User: The target is the transcription regulator TrmB N-terminal domain-containing protein from unclassified Chloroflexota.

Target sequence: MSSQVLQADAMRNSKVRPWTFLTYHGRVLVYLVKHPQATCREIAQEAGVTERAIQKVIHDLIADGYIIRQKVGRGNNYQIHPELPMRHRMEREHAVGDLIRALG

Starting minibinder: SPSDREAMVIRNNIYALVDTYNPDDPKNARETKRDVREYAAELERRGGDSEADREARAALRVMQEIIEAADAQ

Predicted structure:
Amino acid sequence: MSSQVLQADAMRNSKVRPWTFLTYHGRVLVYLVKHPQATCREIAQEAGVTERAIQKVIHDLIADGYIIRQKVGRGNNYQIHPELPMRHRMEREHAVGDLIRALG
Amino acid sequence: SPSDREAMVIRNNIYALVDTYNPDDPKNARETKRDVREYAAELERRGGDSEADREARAALRVMQEIIEAADAQ
């Protein structure tokens, strides 16, 4: 197989990526507003990813203060802080509550 | 099909790695690199040619490039 063919395959693979408007952080945040007692399993099933992926997303949301996780019996309850700003410079004039309202 | 759904899940999980990768967190970086290796092996074992398989391989390439760029710092 020629180097040109190998390069074409690599370029094709690197160019083919479907995109979406939101990261998993945004999707999980909006979902937790409607389902504040959802388990990681339920979120993972809805999102089409592993529980471990959801745990990382939730960890990030907690670390930056967007949600608070509280123990309720054997499960969790998530409190969302919609007053905090969006993270990207192009979005920061909006609170995350604006995103929630638009998608909720 | 069940095979296509399996490939879509792999693709989605690689997208989630792109979103959560943090090269400044050593534990996160190690776990992400491990997961990338495992997904690469799984896609190779599948040998599939569905649209989902191609999308998953493209996502894998993007994640590998992100890791390489972070390692070059």
């Amino acid at each position: 197989m020629s180097s040109q063919v190998l390069q074409a395959d690599a370029m094709r693979n690197s160019k083919v990526r479907p995109w979406t408007f939101l990261t998993y952080h945004g999707r999980v945040l909006v979902y937790l507003v409607k389902h504040p007692q959802a388990t990681c399993r339920e979120i993972a099933q809805e999102a089409g990813v592993t529980e471990r992926a959801i745990q990382k997303v939730i960890h990030d949301l907690i670390a930056d203060g967007y949600i608070i996780r509280q123990k309720v019996g054997r499960g969790n309850n998530y409190q969302i802080h919609p007053e905090l700003p969006m993270r990207h410079r192009m979005e920061r004039e909006h609170a995350v509550g604006d995103l929630i309202r638009a998608l909720g | 099909s069940p095979s296509d759904r399996e490939a879509m899940v792999i693709r989605n999980n690689i997208y989630a790695l792109v979103d959560t990768y943090n090269p400044d967190d050593p534990k996160n970086a190690r776990e992400t690199k491990r997961d990338v290796r495992e997904y690469a092996a799984e896609l190779e074992r599948r040998g599939g040619d569905s649209e989902a398989d191609r999308e998953a391989r493209a996502a894998l390439r993007v994640m590998q490039e992100i890791i390489e760029a972070a390692d070059a710092q």

Expert: Every structure and binding effect here comes from prediction, with nothing measured.

User: What does Asn13Leu/Arg34Gln/Glu55Met do to the binder?

Expert: Predicted binding is reduced, and the mutant has no reliable placement. In helix 1, Asn13 hydrogen-bonds to the side chain and backbone of target Thr50, which leucine's side chain cannot do. The swaps in helices 2 and 3 may also contribute.

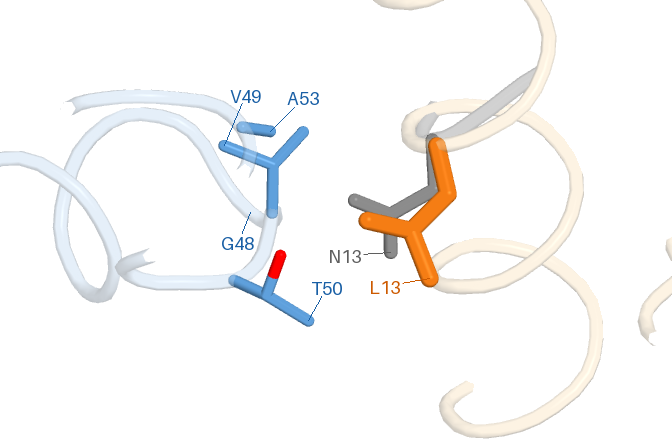
Asn13Leu near target Val49 and Thr50, with the old side chain gray, the new orange and target residues blue. The close-ups each come from a single predicted structure, whose polar contacts are dashed; the discussion ignores those that don't recur across predictions.

User: And Asn12Ser/Tyr39Leu?

Expert: The modelled interface deteriorates, leaving the pose uncertain. Asn12 in helix 1 hydrogen-bonds to the backbone of target Gly48, and serine may be too short to reach. Tyr39 in helix 2 only grazes target Thr50.

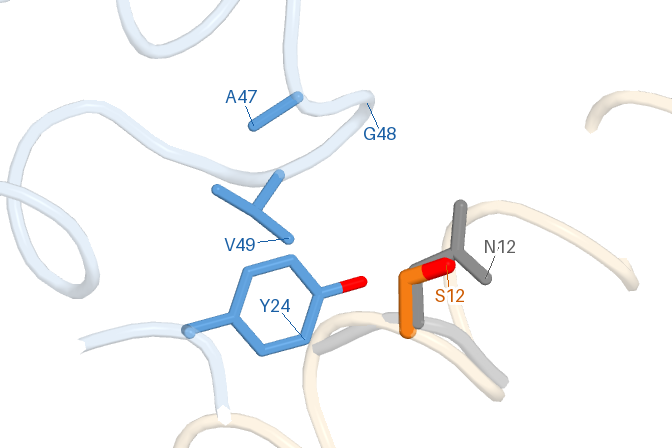
Asn12Ser overlaid on the earlier pose, near target Gly48.

User: What about Ala16Trp/Asp19Asn/Glu31Asp?

Expert: Predicted affinity is far lower, with no dependable pose. Ala16 in helix 1 rests against target Tyr24, where tryptophan probably cannot fit. Neighboring Asp19 also loses its charge where it hydrogen-bonds to that tyrosine's backbone.

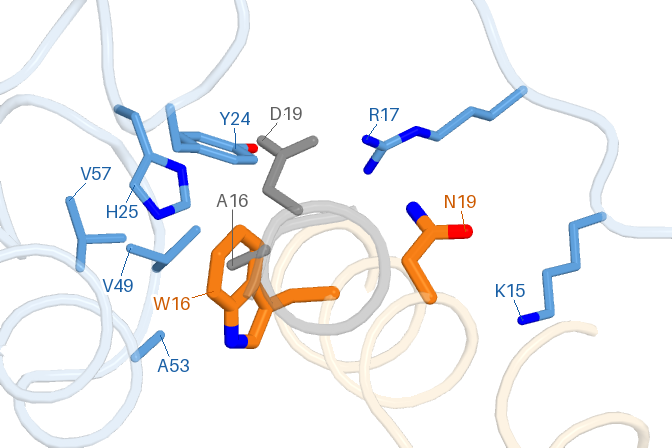
Ala16Trp/Asp19Asn near target Tyr24 and His25.

User: Next is Asn13Asp/Glu55Tyr.

Expert: Predicted affinity increases, making this the incumbent. Asp13 keeps the hydrogen bonds to target Thr50, and its charge may strengthen them. The binder shifts: position 55 in helix 3 trades target Pro18 for Arg12, and binder Val9 meets target Val49. Either swap could be responsible.

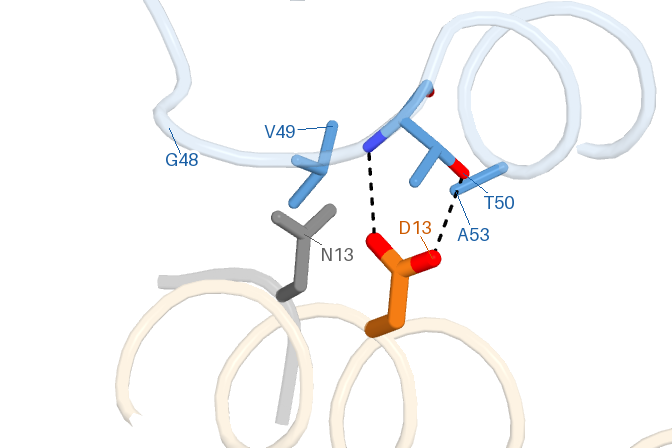
Asn13Asp beside target Val49 and Thr50.

User: How does Asn12Val/Ala16Gly/Arg54Lys compare?

Expert: It is predicted to destabilize the complex severely, and no clear pose emerges. Valine cannot supply Asn12's hydrogen bond to target Gly48, while glycine removes the methyl against target Tyr24 and tends to loosen helices.

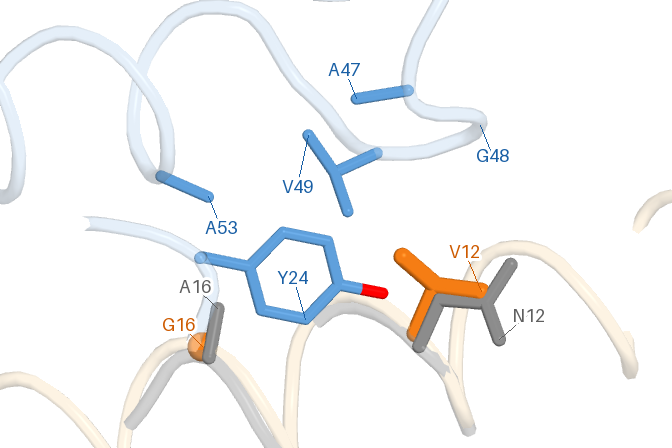
Asn12Val/Ala16Gly overlaid on the earlier pose, near target Tyr24 and Gly48.

User: And Val9Tyr/Glu51Tyr/Arg54Tyr?

Expert: Predicted affinity is lower. Tyr9 in helix 1 keeps the contact with target Val49 and adds Gly48, but positions 51 and 54 lose their faint contacts with target Arg12 and Asn13. These changes don't clearly explain the decline.

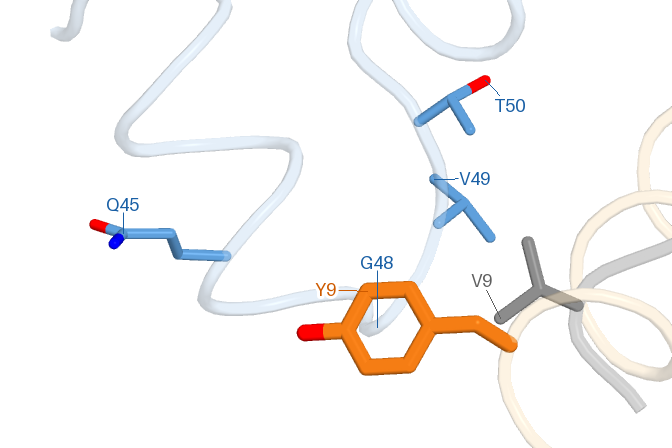
Val9Tyr near target Gly48 and Val49.

User: What happens with Val9Ile/Asp13Tyr/Tyr15Gln?

Expert: The modelled interface deteriorates sharply, with no trustworthy pose. A bulky ring at 13 probably disrupts the hydrogen bonds to target Thr50, and binder Tyr15 gives up the ring that lies against target Arg17.

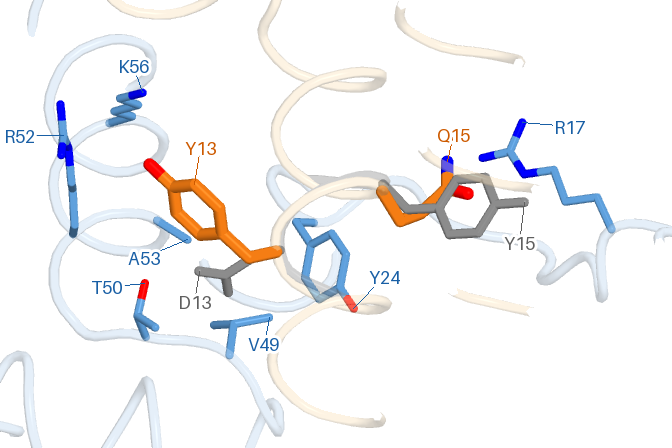
Asp13Tyr/Tyr15Gln overlaid on the earlier pose, near target Arg17 and Thr50.

User: Arg11Tyr/Arg34Asn?

Expert: Predicted binding is essentially unchanged, so the incumbent stays. Either residue at 11 in helix 1 just brushes target Pro18. Asn34 in helix 2 removes a positive charge near target Arg52, with no evident benefit.

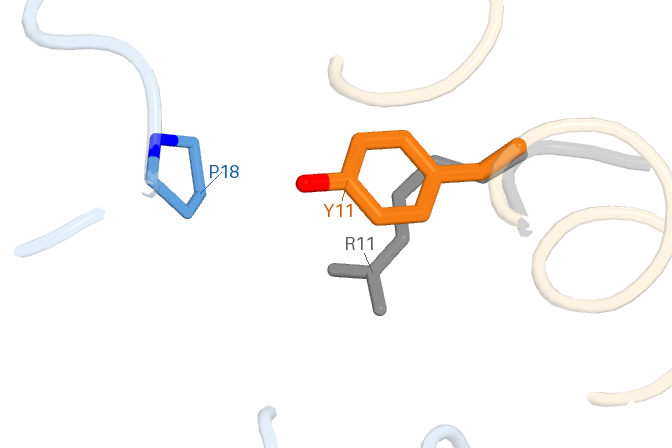
Arg11Tyr near target Pro18.

User: What of Arg11Phe/Asp13Asn/Asp35Trp?

Expert: Predicted affinity decreases steeply, and the pose is unresolved. Asp35 in helix 2 forms salt bridges with target Arg52 and Lys56, which tryptophan cannot. That seems the likeliest cause, since the starting binder docks with Asn13.

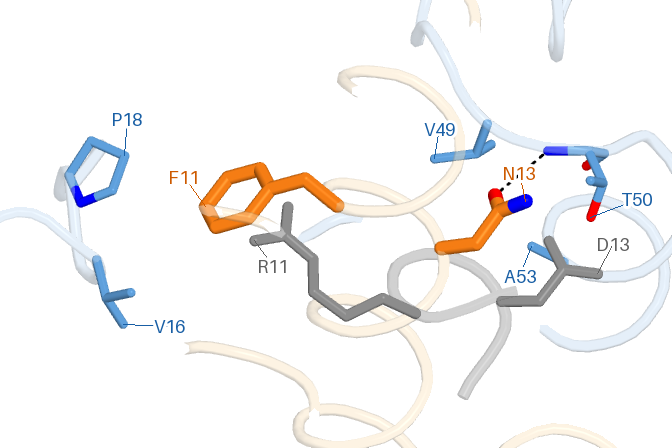
Asp13Asn/Arg11Phe near target Pro18 and Thr50.

User: And Val9Ile/Ala16Val/Asp35Glu?

Expert: The modelled interface improves greatly, and this becomes the incumbent. Ile9 stays against target Val49, while Val16 reaches target Ala53 as well as Tyr24. The longer Glu35 keeps its salt bridges and also lies along target Arg52. A snugger fit is plausible, though no swap is tested alone.

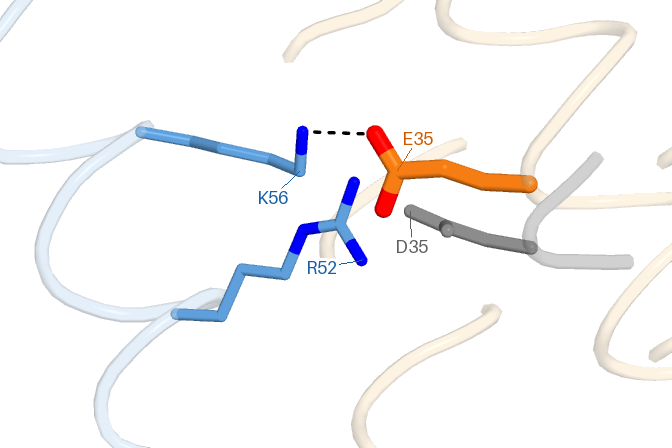
Asp35Glu with target Arg52 and Lys56.

User: How about Asp13Asn/Val16Ile/Glu31Asp?

Expert: Predicted binding is greatly reduced. Asn13 keeps the hydrogen bond to target Thr50's backbone but loses the one to its side chain. Ile16 adds target Val49 and Val57, possibly crowding the site, and position 31 in helix 2 loses its slight contact with target Arg52.

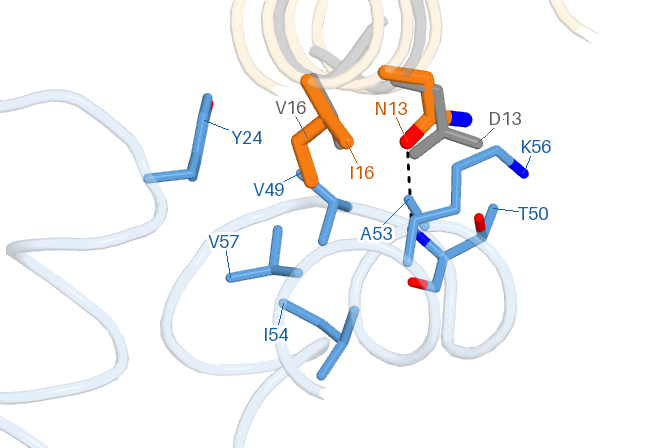
Val16Ile/Asp13Asn near target Tyr24, Thr50 and Val57.

User: Glu6Arg/Asn22Arg?

Expert: Predicted affinity holds about level, and the incumbent remains. Arg22, in the loop after helix 1, gains a salt bridge to target Asp60, and Arg6 skims target Thr50. Exposed salt bridges often add little, because water competes for the charges.

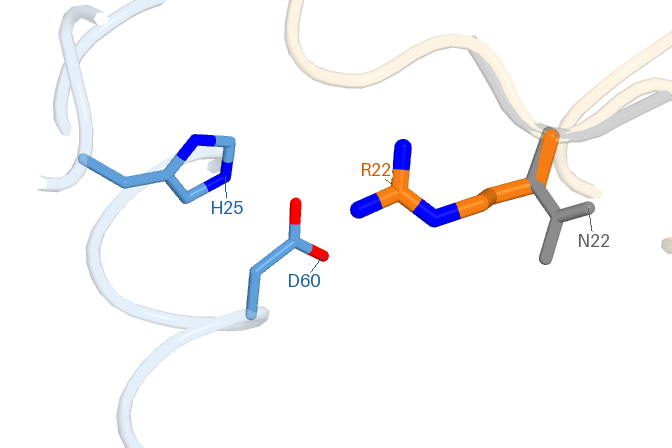
Asn22Arg near target His25 and Asp60, with the old binder overlaid on the new pose.

User: What does Ile9Phe/Asn12Thr/Asp19Glu do?

Expert: It is predicted to destabilize the complex badly, leaving no credible pose. Asn12 and Asp19 hydrogen-bond to the target backbone at Gly48 and Tyr24, and such bonds probably need an exact reach. Phenylalanine also adds bulk beside target Val49.

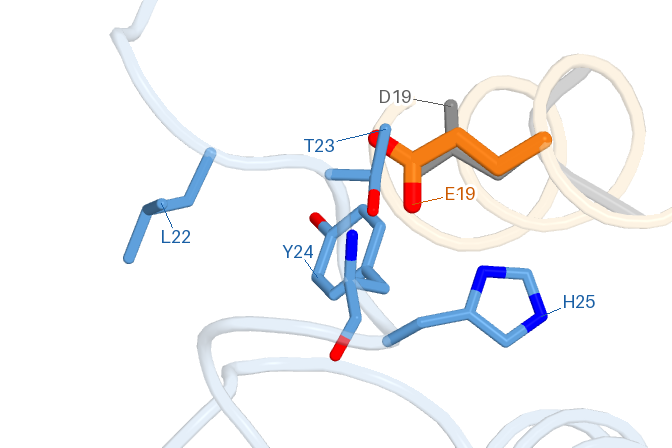
Asp19Glu overlaid on the earlier pose, near target Thr23 and Tyr24.

User: And Arg11Leu/Asp13Leu/Tyr55Gln?

Expert: Predicted affinity is much lower. Leu13 touches target Val49 and Thr50 but makes no hydrogen bonds, and Gln55 retains little of tyrosine's packing. The binder moves, losing Ile9's contact with target Val49 and Leu17's with target Lys56. New contacts with target Met11 and Val16 apparently cannot compensate.

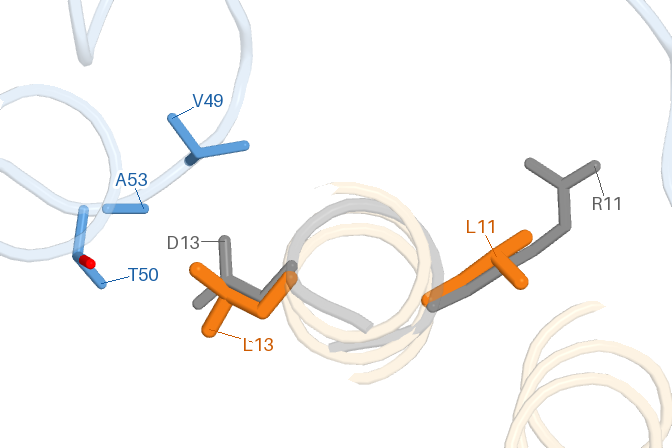
Asp13Leu/Arg11Leu near target Val49 and Thr50, with the old binder overlaid on the new pose.

User: Arg11Met/Asn12Ser?

Expert: Predicted binding is reduced. The pose shifts and Met11 settles against target Pro18, but Ser12 lacks the hydrogen bond to target Gly48. That again suggests serine is too short.

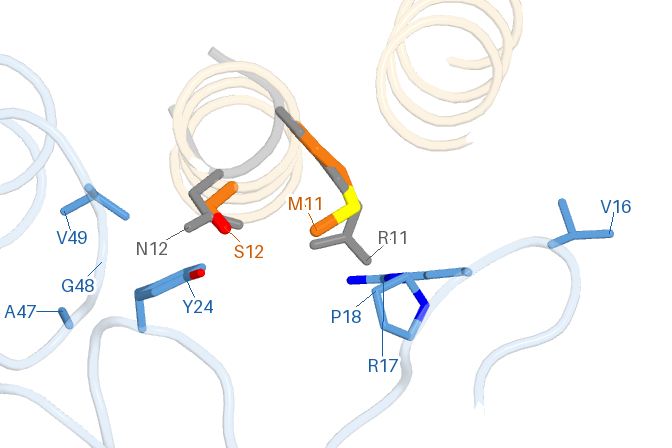
Asn12Ser/Arg11Met near target Pro18 and Gly48.

User: What about Asp13Asn/Tyr55Glu/Val62Ile?

Expert: Predicted binding is about the same, so nothing carries forward. Asn13 keeps only its backbone hydrogen bond to target Thr50, Glu55 lets go of the target, and binder Glu38 loses its salt bridge to target Arg52 as the pose moves. Ile62 in helix 3 nestles against target Val16 and Arg17, perhaps offsetting this.

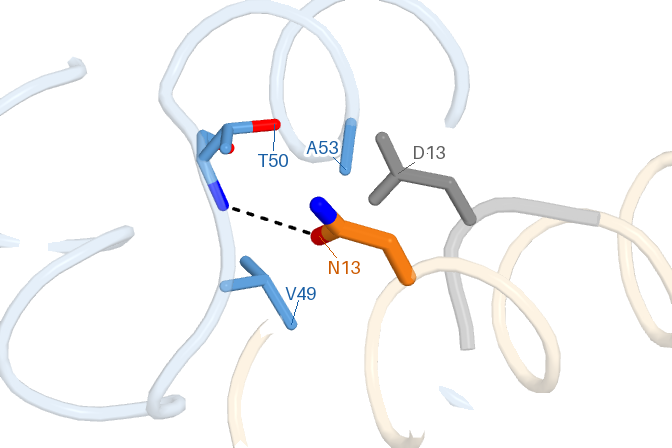
Asp13Asn beside target Thr50 and Ala53.

User: And Asn22Arg/Tyr55Glu/Val62Tyr?

Expert: This is predicted to stabilize the complex, and it becomes the incumbent. Arg22 pairs with target Asp60, while neither Glu55 nor Tyr62 holds a lasting target contact. The shifted binder also loses Thr20's contact with target Lys56. Arg22 and Glu55 each appear in earlier neutral mutants, so the source of the gain is unclear.

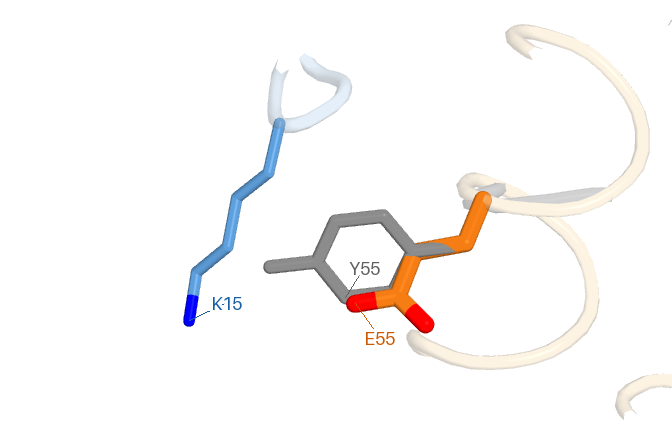
Tyr55Glu near target Lys15, with the old binder overlaid on the new pose.

User: How does Val16Ile/Arg34Ser fare?

Expert: Predicted affinity decreases, although Ile16 adds target Val49 and Val57 and binder Thr20 regains target Lys56. Ser34 leaves the vicinity of target Arg52. Since replacing Arg34 is tolerated in an earlier mutant and both Ile16 mutants lose ground, isoleucine may overfill this site.

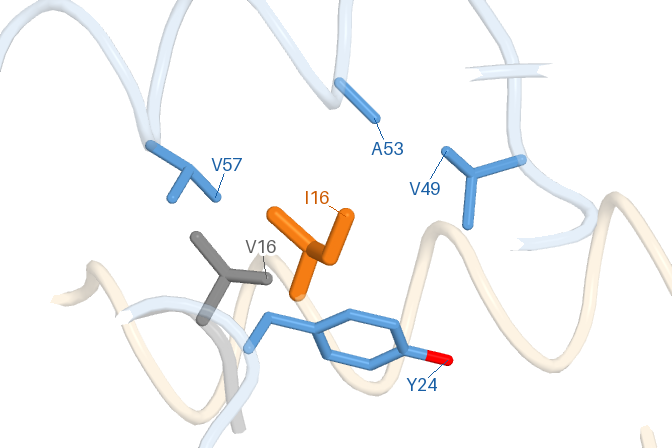
Val16Ile among target Tyr24, Val49, Ala53 and Val57.

User: Glu44Arg/Arg46Leu/Ala52Pro?

Expert: The modelled interface is effectively unchanged, and the incumbent stays. These positions in helices 2 and 3 make no consistent target contact before or after.

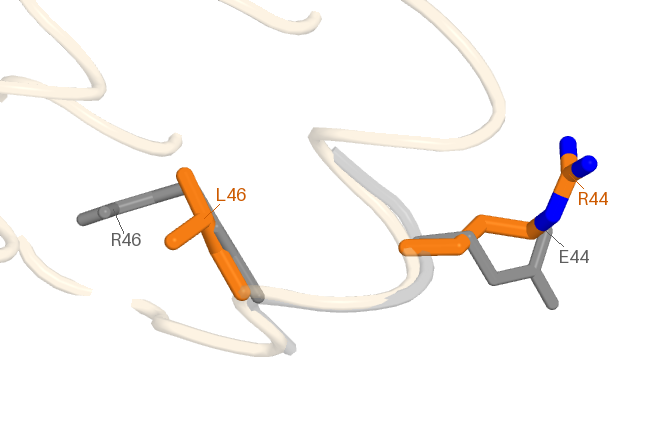
Glu44Arg/Arg46Leu, with the old binder overlaid on the new pose and no target residue close enough to draw.

User: Which design is best overall?

Expert: The one carrying Val9Ile/Asn13Asp/Ala16Val/Asn22Arg/Asp35Glu/Val62Tyr, with position 55 back at glutamate. Its modelled interface is confident and far better than the starting one.

Final sequence: SPSDREAMIIRNDIYVLVDTYRPDDPKNARETKREVREYAAELERRGGDSEADREARAALRYMQEIIEAADAQ

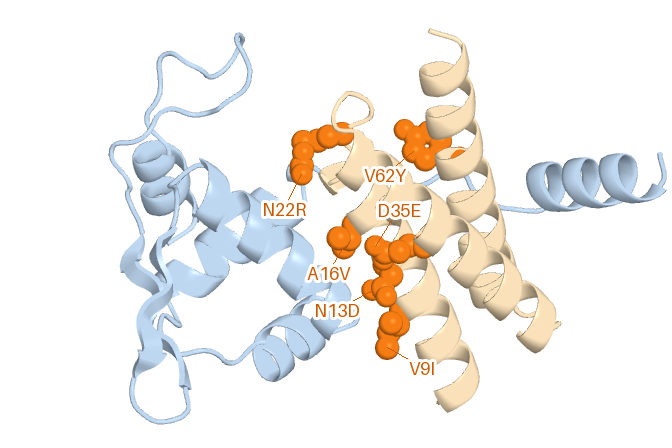
The final complex, with the target pale blue, the binder pale orange and side chains that differ from the start as orange spheres.

User: What does this target want from a binder?

Expert: The predictions favor short polar side chains on helix 1: Asn12 for the backbone of target Gly48, Asp13 for target Thr50, and Asp19 for the backbone of target Tyr24. Asparagine is sometimes tolerated at 13. Around these, they favor Ile9 against target Val49, Tyr15 against target Arg17, and a modest hydrophobic residue, Val16, against target Tyr24 and Ala53.

On helix 2, they favor acidic residues, with Glu35 facing target Arg52 and Lys56 and Glu38 facing Arg52. Binder Arg22 can pair with target Asp60, though its benefit is uncertain.

Because the swaps come in groups, the warnings are inferences: avoid replacing Asn12 or Asp19, putting leucine or tyrosine at 13, going larger than valine or down to glycine at 16, and removing the acid at 35. Extra contacts alone do not reliably raise predicted affinity.